The starting design was a 64-residue helical minibinder directed against a plasmid maintenance system killer protein from Bacilli.

Target sequence: MKLIYTNKTVKKQCTELRQAKKDFSDKIAVKLHQLINFLEAANSLASVTAFPKYHFHQLKGKRQGQFALDIDGRKSSYRLIVGFRDEDLEKVFPSPVEIEILKIEEVSNHYE

Starting binder sequence: QEEEDLNVTELTVDMDPETIRWYVRLYRRVLADPELQRHYTPQELRRIRRYLRAYEEWLRRQAQ

A model of the two together, with the target as the first chain:
């Protein structure tokens, strides 16, 4: 998919392994970069939904309209917070194959 | 690759039923439609079949 980073902080964390190791643990940095490599190689959101290990799901409450991927499994608190273009939001559930652009918004260490 | 298919029970821990119903609807649709299946690799389809069975079982247990 085409990845759009919504800020410089998350872009550096996701594209420079040294920055991710500085901001997180070595383990989390490696797991984050494995996830980013997978997202770059995926043709659409369809491939992401076909890989339950990353547990793509919608967030609720104050993060409504945002989505998350697990960085280091369900028991880890680390999530990659992602979004879509406004015109793609209605396609997320019925037509994930049509979604080829993913907004990378935050690496979060507390799941909400 | 094969490690992604490990513990399905662990993957369903702390999942909300609405999210699991969403995956069940998606996976049933993909497996029923050869045109949709063209968008997936054989490995992805094997994973979809495995997780659909596990998610359907999880939903049956929640309905008790």
């Amino acid at each position: 998919m085409k990845l759009i980073y919504t800020n410089k902080t998350v872009k550096k964390q996701c594209t420079e392994l040294r920055q991710a190791k500085k901001d997180f643990s070595d383990k989390i940095a490696v797991k984050l970069h494995q996830l980013i490599n997978f997202l770059e190689a995926a043709n659409s959101l369809a491939s992401v939904t076909a890989f339950p290990k990353y547990h793509f799901h919608q967030l609720k409450g104050k993060r409504q309209g945002q989505f998350a991927l697990d960085i280091d499994g369900r028991k880890s608190s680390y999530r990659l917070i992602v979004g879509f273009r406004d015109e793609d939001l209605e396609k997320v559930f019925p037509s994930p194959v049509e979604i080829e652009i993913l907004k990378i918004e935050e690496v979060s260490n507390h799941y909400e | 690759q094969e490690e992604e298919d490990l513990n399905v029970t662990e993957l369903t821990v702390d999942m909300d039923p609405e999210t699991i119903r969403w995956y069940v609807r998606l996976y049933r649709r993909v497996l029923a439609d050869p045109e949709l299946q063209r968008h997936y690799t054989p490995q992805e389809l094997r994973r979809i079949r495995r997780y659909l069975r596990a998610y359907e079982e999880w939903l049956r247990r929640q309905a008790q």

Binder helices 2 and 4 lay against target residues A46 to P52, with helix 2 also reaching target F56, F93, P94 and P96. Helix 1 touched target F51 and P52, and the loop after it met target H55 and K60. All structures and mutational effects were obtained by computation, not by experiment. Each variant was made from, and compared with, the current lead, initially the starting design.

The E4W+Y27T variant's predicted affinity for the target decreased sharply. Binder E4 had rested against target F51, and binder Y27 had hydrogen-bonded to the backbone of target T49. The variant could not be placed reliably. Threonine is probably too short to replace the tyrosine's bond, although the bulky tryptophan may also have contributed.

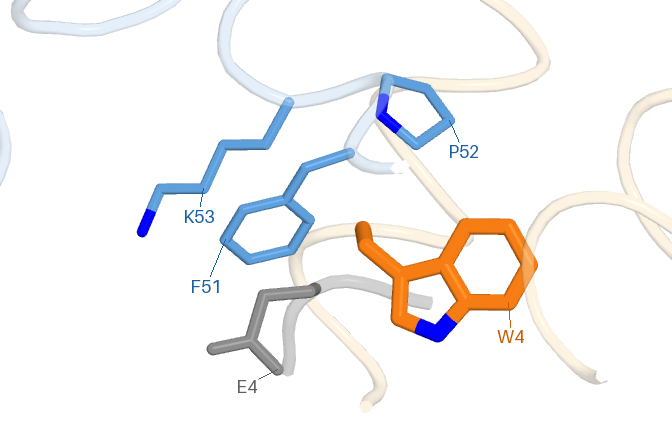
E4W beside target F51, P52 and K53, with the old side chain in gray, the new one in orange and target residues in blue. These views use one predicted model apiece and draw its polar contacts as dashes; some don't hold up in repeat predictions, and the text doesn't count them.

In our computational screen, L26K+R47M was predicted to weaken binding greatly. Binder L26 had packed against target T49 and P96, while binder R47 had bonded to the target A50 backbone and leaned on target F51 and P52. No dependable complex emerged. Either a charge in a packing position or loss of the arginine's hydrogen bond could have been responsible.

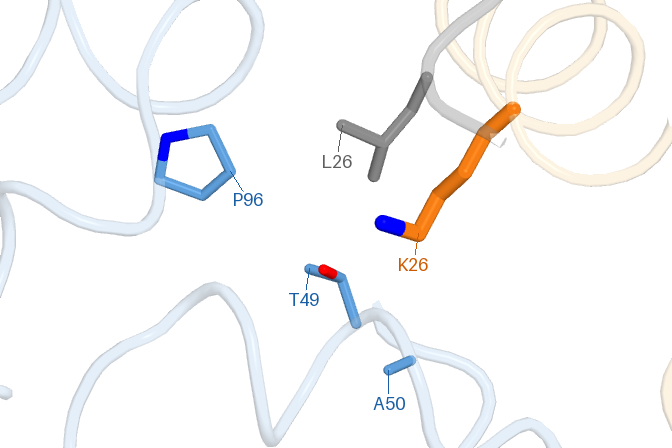
L26K with target T49, A50 and P96.

For the T19D variant, the modelled binding affinity improved. In helix 2, the threonine had only grazed target H57, whereas the aspartate settled against target H55. This fuller contact may have outweighed the loss of packing between binder L11 and target P52, and between binder L26 and target P96. The variant became the current lead.

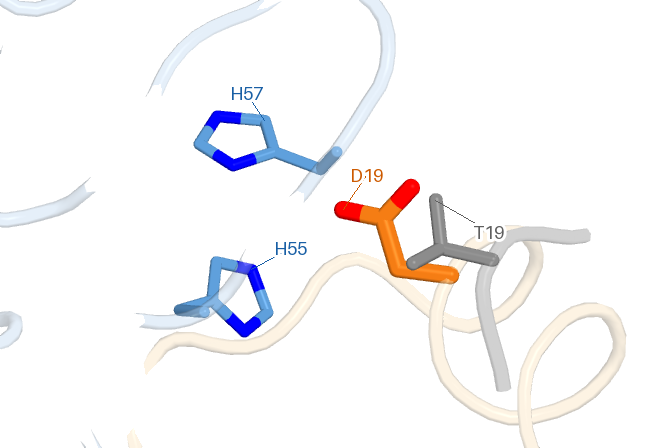
T19D with target H55 and H57.

The prediction for L6E amounted to a neutral change. Neither leucine nor glutamate at this helix 1 position kept in contact with the target, which probably explains why a new charge was tolerated. The mutation was not retained.

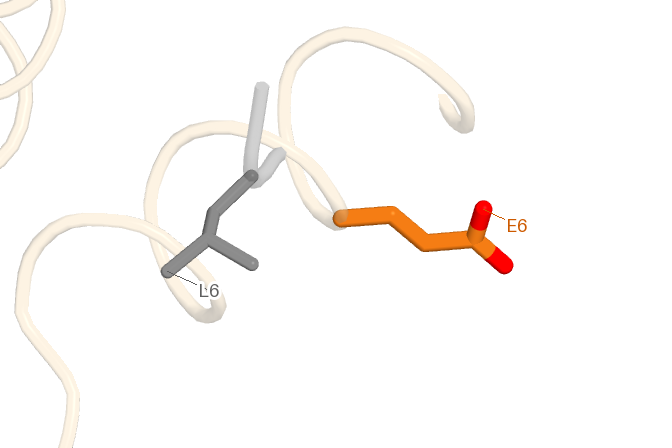
L6E, with the old binder laid onto the new pose and no target residue near enough to be drawn.

Predicted engagement of the target by the V13S+D19T variant persisted essentially unchanged. Binder V13 had brushed target R74, and serine found no stable partner. Restoring threonine shifted position 19 from target H55 to H57, and binder L26 regained target P96. That this reversal cost nothing evident alongside V13S suggested that the advantage of aspartate depended on context. The current lead kept V13 and D19.

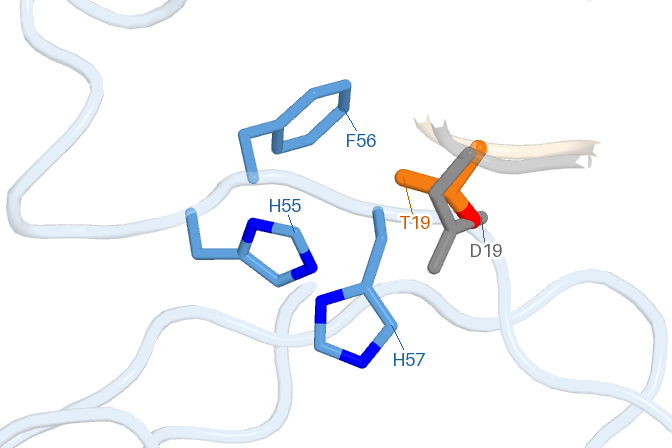
D19T with target H55, F56 and H57.

The R47A+I48M variant's computed affinity decreased steeply. In helix 4, alanine at position 47 still touched target F51 but gave up both target P52 and the hydrogen bond to the target A50 backbone. Methionine at 48 packed against target A50 as isoleucine had. The contacts pointed toward loss of the long, hydrogen-donating arginine, though the two mutations were not separated.

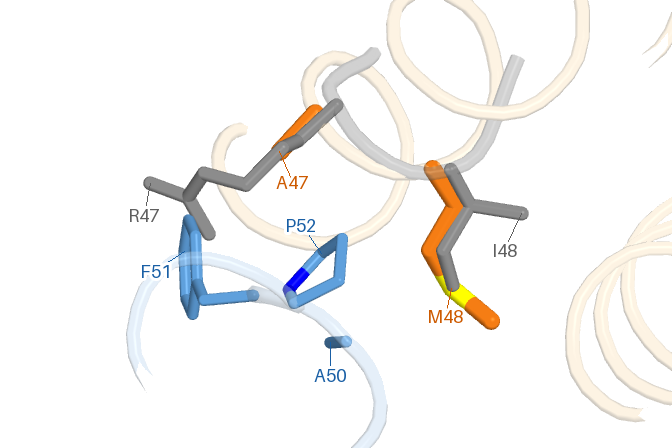
R47A+I48M with target A50, F51 and P52.

In the screen, E44D+Y51L was predicted to weaken binding. Aspartate, one methylene shorter than binder E44, stayed against target A50 but lost the hydrogen bond and packing with target S47. Leucine at binder position 51 still met target P52, without an aromatic face to lay against the proline ring. Both helix 4 mutations were plausible contributors.

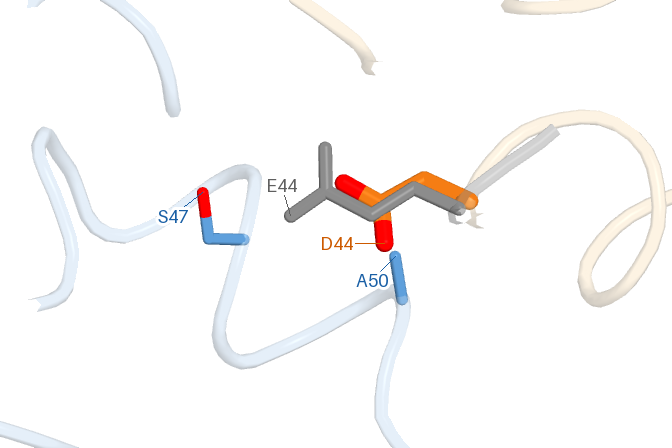
E44D with target S47 and A50.

For the V13W+Y23Q variant, the expected affinity declined severely. Binder V13 had made only glancing contact with target R74, whereas binder Y23, in helix 2, had hydrogen-bonded to the target F56 backbone. The variant's position on the target was uncertain. Glutamine can form hydrogen bonds but lacks tyrosine's reach and rigidity, and crowding by the tryptophan could not be excluded.

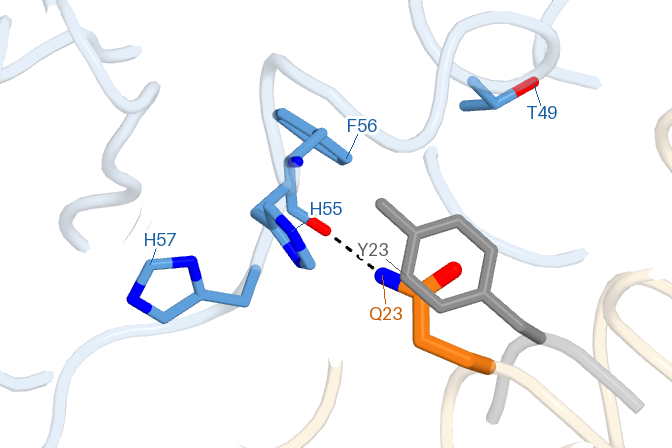
Y23Q with target T49, H55, F56 and H57.

The computed result for T12V+D14N was an improvement. Binder position 12 had no lasting target contact before or after. Asparagine at 14 preserved a backbone hydrogen bond to target R74 and additionally packed against that residue. Elsewhere in helix 1, binder E10 gained a salt bridge to target K75, and binder L11 gained packing with target P52 and R74. The helix thus appeared better seated, although neither mutation could be credited alone. Both joined T19D in the current lead.

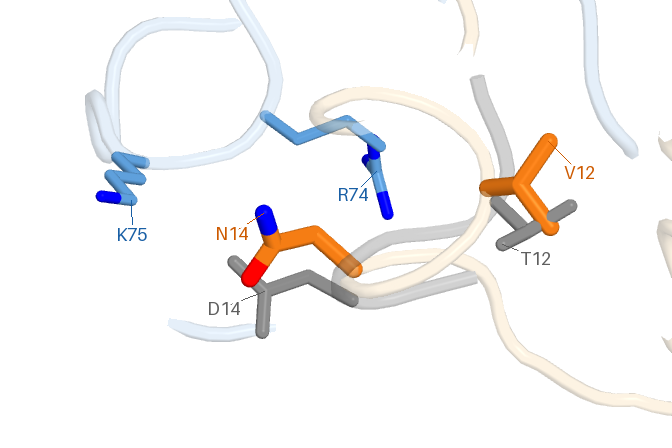
T12V+D14N with target R74 and K75.

Modelled engagement of the target by the N14E+W22L variant waned. Glutamate remained against target R74, exchanging the backbone hydrogen bond for a salt bridge. In helix 2, binder W22 had spanned target T49, F56 and F93, of which leucine reached only F93. Binder R25 and L26 also lost target F93, and binder R47 lost target P52. New contacts from binder E18, Y23 and L26 to target Q58, F93 and P96, respectively, apparently did not compensate.

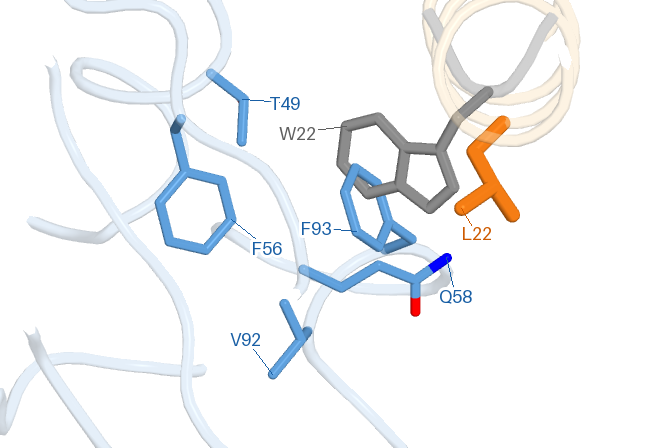
W22L with target T49, F56, Q58, V92 and F93.

The Y27R variant's predicted affinity decreased drastically. The mutation removed the helix 2 tyrosine that bonded to the target T49 backbone, and no trustworthy pose was obtained. Arginine is long and can donate hydrogen bonds, so those properties seemed insufficient. Together with the earlier variant containing Y27T, this suggested a need for a hydroxyl held in place by a rigid ring.

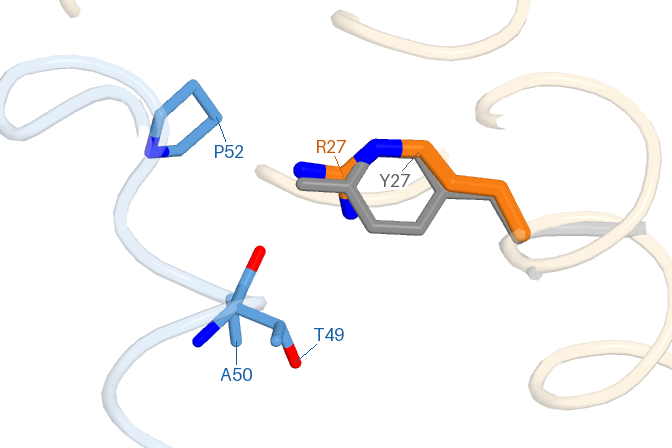
Y27R laid onto the earlier design's pose, with target T49, A50 and P52.

Screened alone, W22L was predicted to weaken binding greatly. Leucine again kept target F93 while losing target T49 and F56, and binder R25 and L26 again parted from F93. The broad indole ring probably bridged this largely aromatic patch and supported its neighbors' packing. The penalty exceeded that of N14E+W22L, suggesting that N14E had softened the loss in that background.

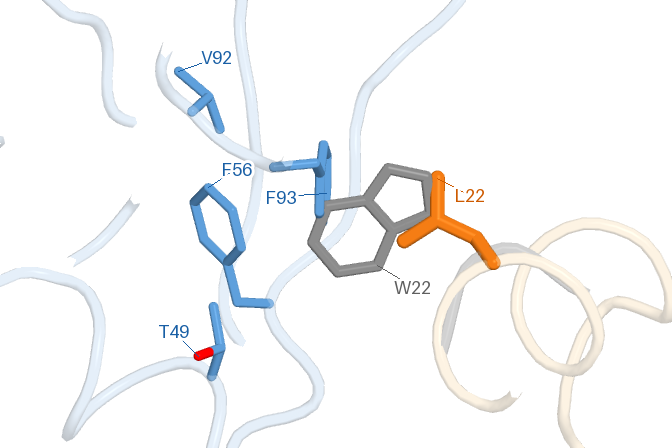
W22L with target T49, F56, V92 and F93.

For the E44N variant, the computed affinity declined. Asparagine retained target A50 but neither bonded to nor packed against target S47, and renewed contact between binder D19 and target H55 did not make up the difference. Since the equally short but charged aspartate had also lost S47, the reach of glutamate seemed to be what sustained that contact.

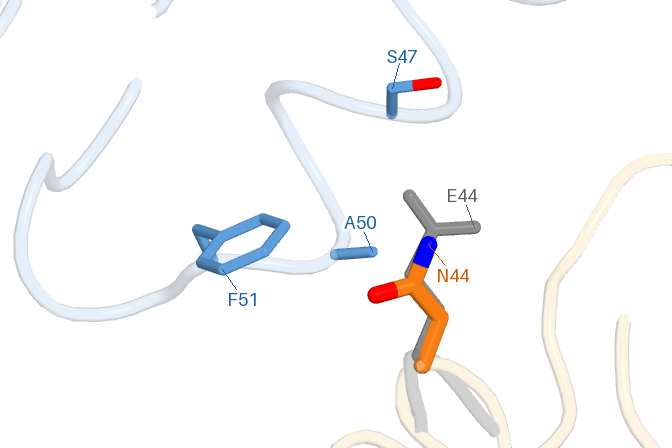
E44N with target S47, A50 and F51.

For R25M, the modelled outcome was a neutral change. Binder R25, in helix 2, had lain against target F93, whereas methionine made no persistent target contact. That packing appeared dispensable, perhaps because binder W22 and L26 also covered the same ring. The current lead retained R25.

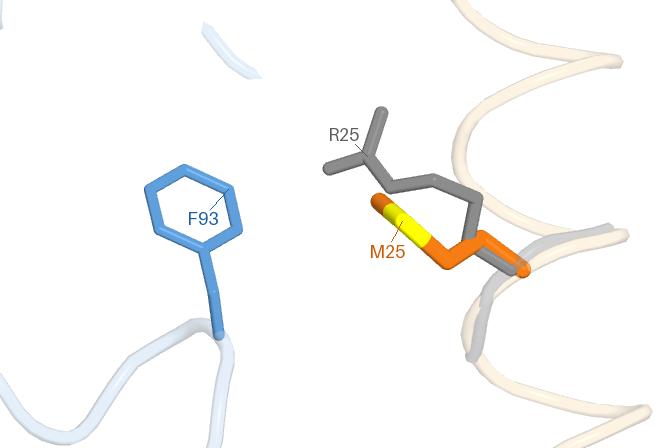
R25M with target F93.

Predicted engagement of the target by the Y23V variant waned sharply. Valine has neither the length nor the hydroxyl to reproduce the bond from binder Y23 to the target F56 backbone, and no reliable binding arrangement was found. Replacing this tyrosine was therefore damaging by itself, consistent with the result for V13W+Y23Q.

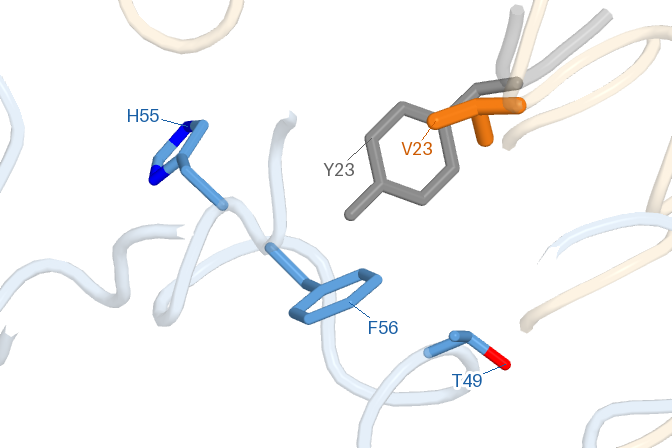
Y23V with target T49, H55 and F56.

The Y51I variant's expected affinity decreased greatly. Isoleucine touched target P52 just as tyrosine had, so contact partners alone did not explain the result. Aromatic rings often stack favorably on proline, and both aliphatic replacements at binder position 51 occurred in poorer variants. The β-branching of isoleucine may also have suited helix 4 less well than leucine did.

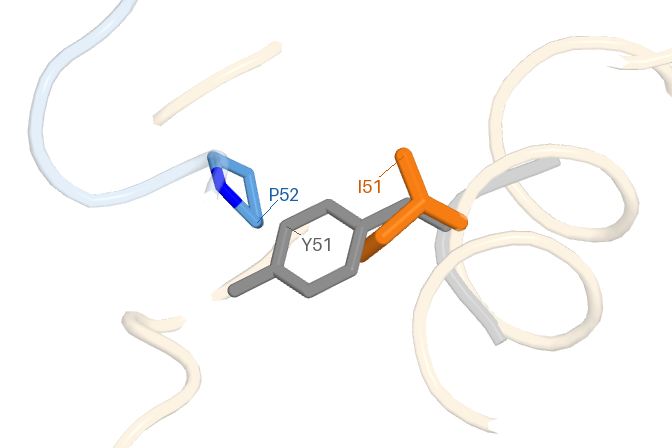
Y51I with target P52.

In our screen, M15I was predicted to weaken binding severely. This binder loop position stayed against target H55, but binder L11 and N14 both lost their packing with target R74. Binder V13 picked up target K75, and binder D19 formed a salt bridge with target K60. Replacing flexible methionine with a branched side chain may have displaced the end of helix 1 at a cost these additions could not cover.

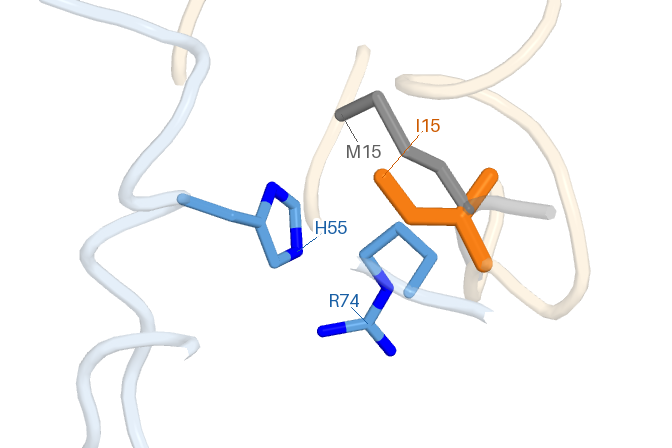
M15I with target H55 and R74.

For the M15T+R47M variant, the modelled affinity declined steeply. Threonine kept target H55 and added a hydrogen bond to target R74, yet binder L11 and N14 again stopped packing there, and the salt bridge from binder E10 to target K75 disappeared. Methionine at 47 retained only target F51, as alanine had. Binder V13, D19 and E44 gained contacts with target K75, H57 and F51, respectively. Each site repeated an earlier pattern of losses, so both mutations may have contributed.

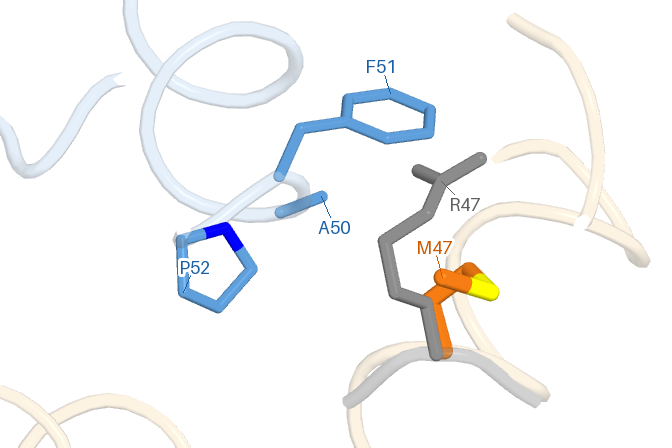
R47M with target A50, F51 and P52.

The best design overall was T12V+D14N+T19D, which had a confidently modelled interface and was predicted to bind far better than the starting design.

Final binder sequence: QEEEDLNVTELVVNMDPEDIRWYVRLYRRVLADPELQRHYTPQELRRIRRYLRAYEEWLRRQAQ

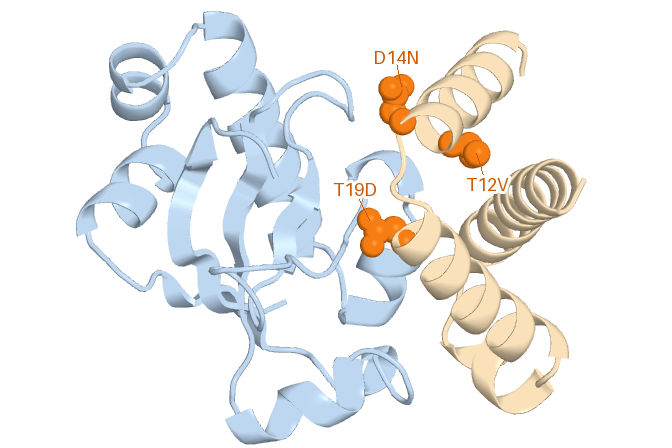
The whole final complex, with the target in pale blue, the binder in pale orange and side chains that differ from the start as orange spheres.

Taken together, the predictions favored a binder that met this target with large aromatic side chains and hydrogen bonds to its backbone. The clearest preferences were tryptophan at binder position 22 across target T49, F56 and F93, tyrosines at 23 and 27 bonding to the backbones of target F56 and T49, and tyrosine at 51 against target P52. Glutamate was preferred at 44 to reach target S47, and methionine at 15 beside target H55. Arginine at 47, bonding to the target A50 backbone, also appeared important, although it was only changed alongside other positions.

Predicted gains came from outside this core: aspartate at binder position 19, whose benefit may depend on context, and valine at 12 with asparagine at 14, which accompanied fuller contact between helix 1 and target R74 and K75. Binder positions 6 and 25 tolerated the mutations tried. The predictions disfavored replacing the core aromatics, shortening side chains that reached for hydrogen bonds, and placing β-branched residues at 15, even when new contacts formed elsewhere.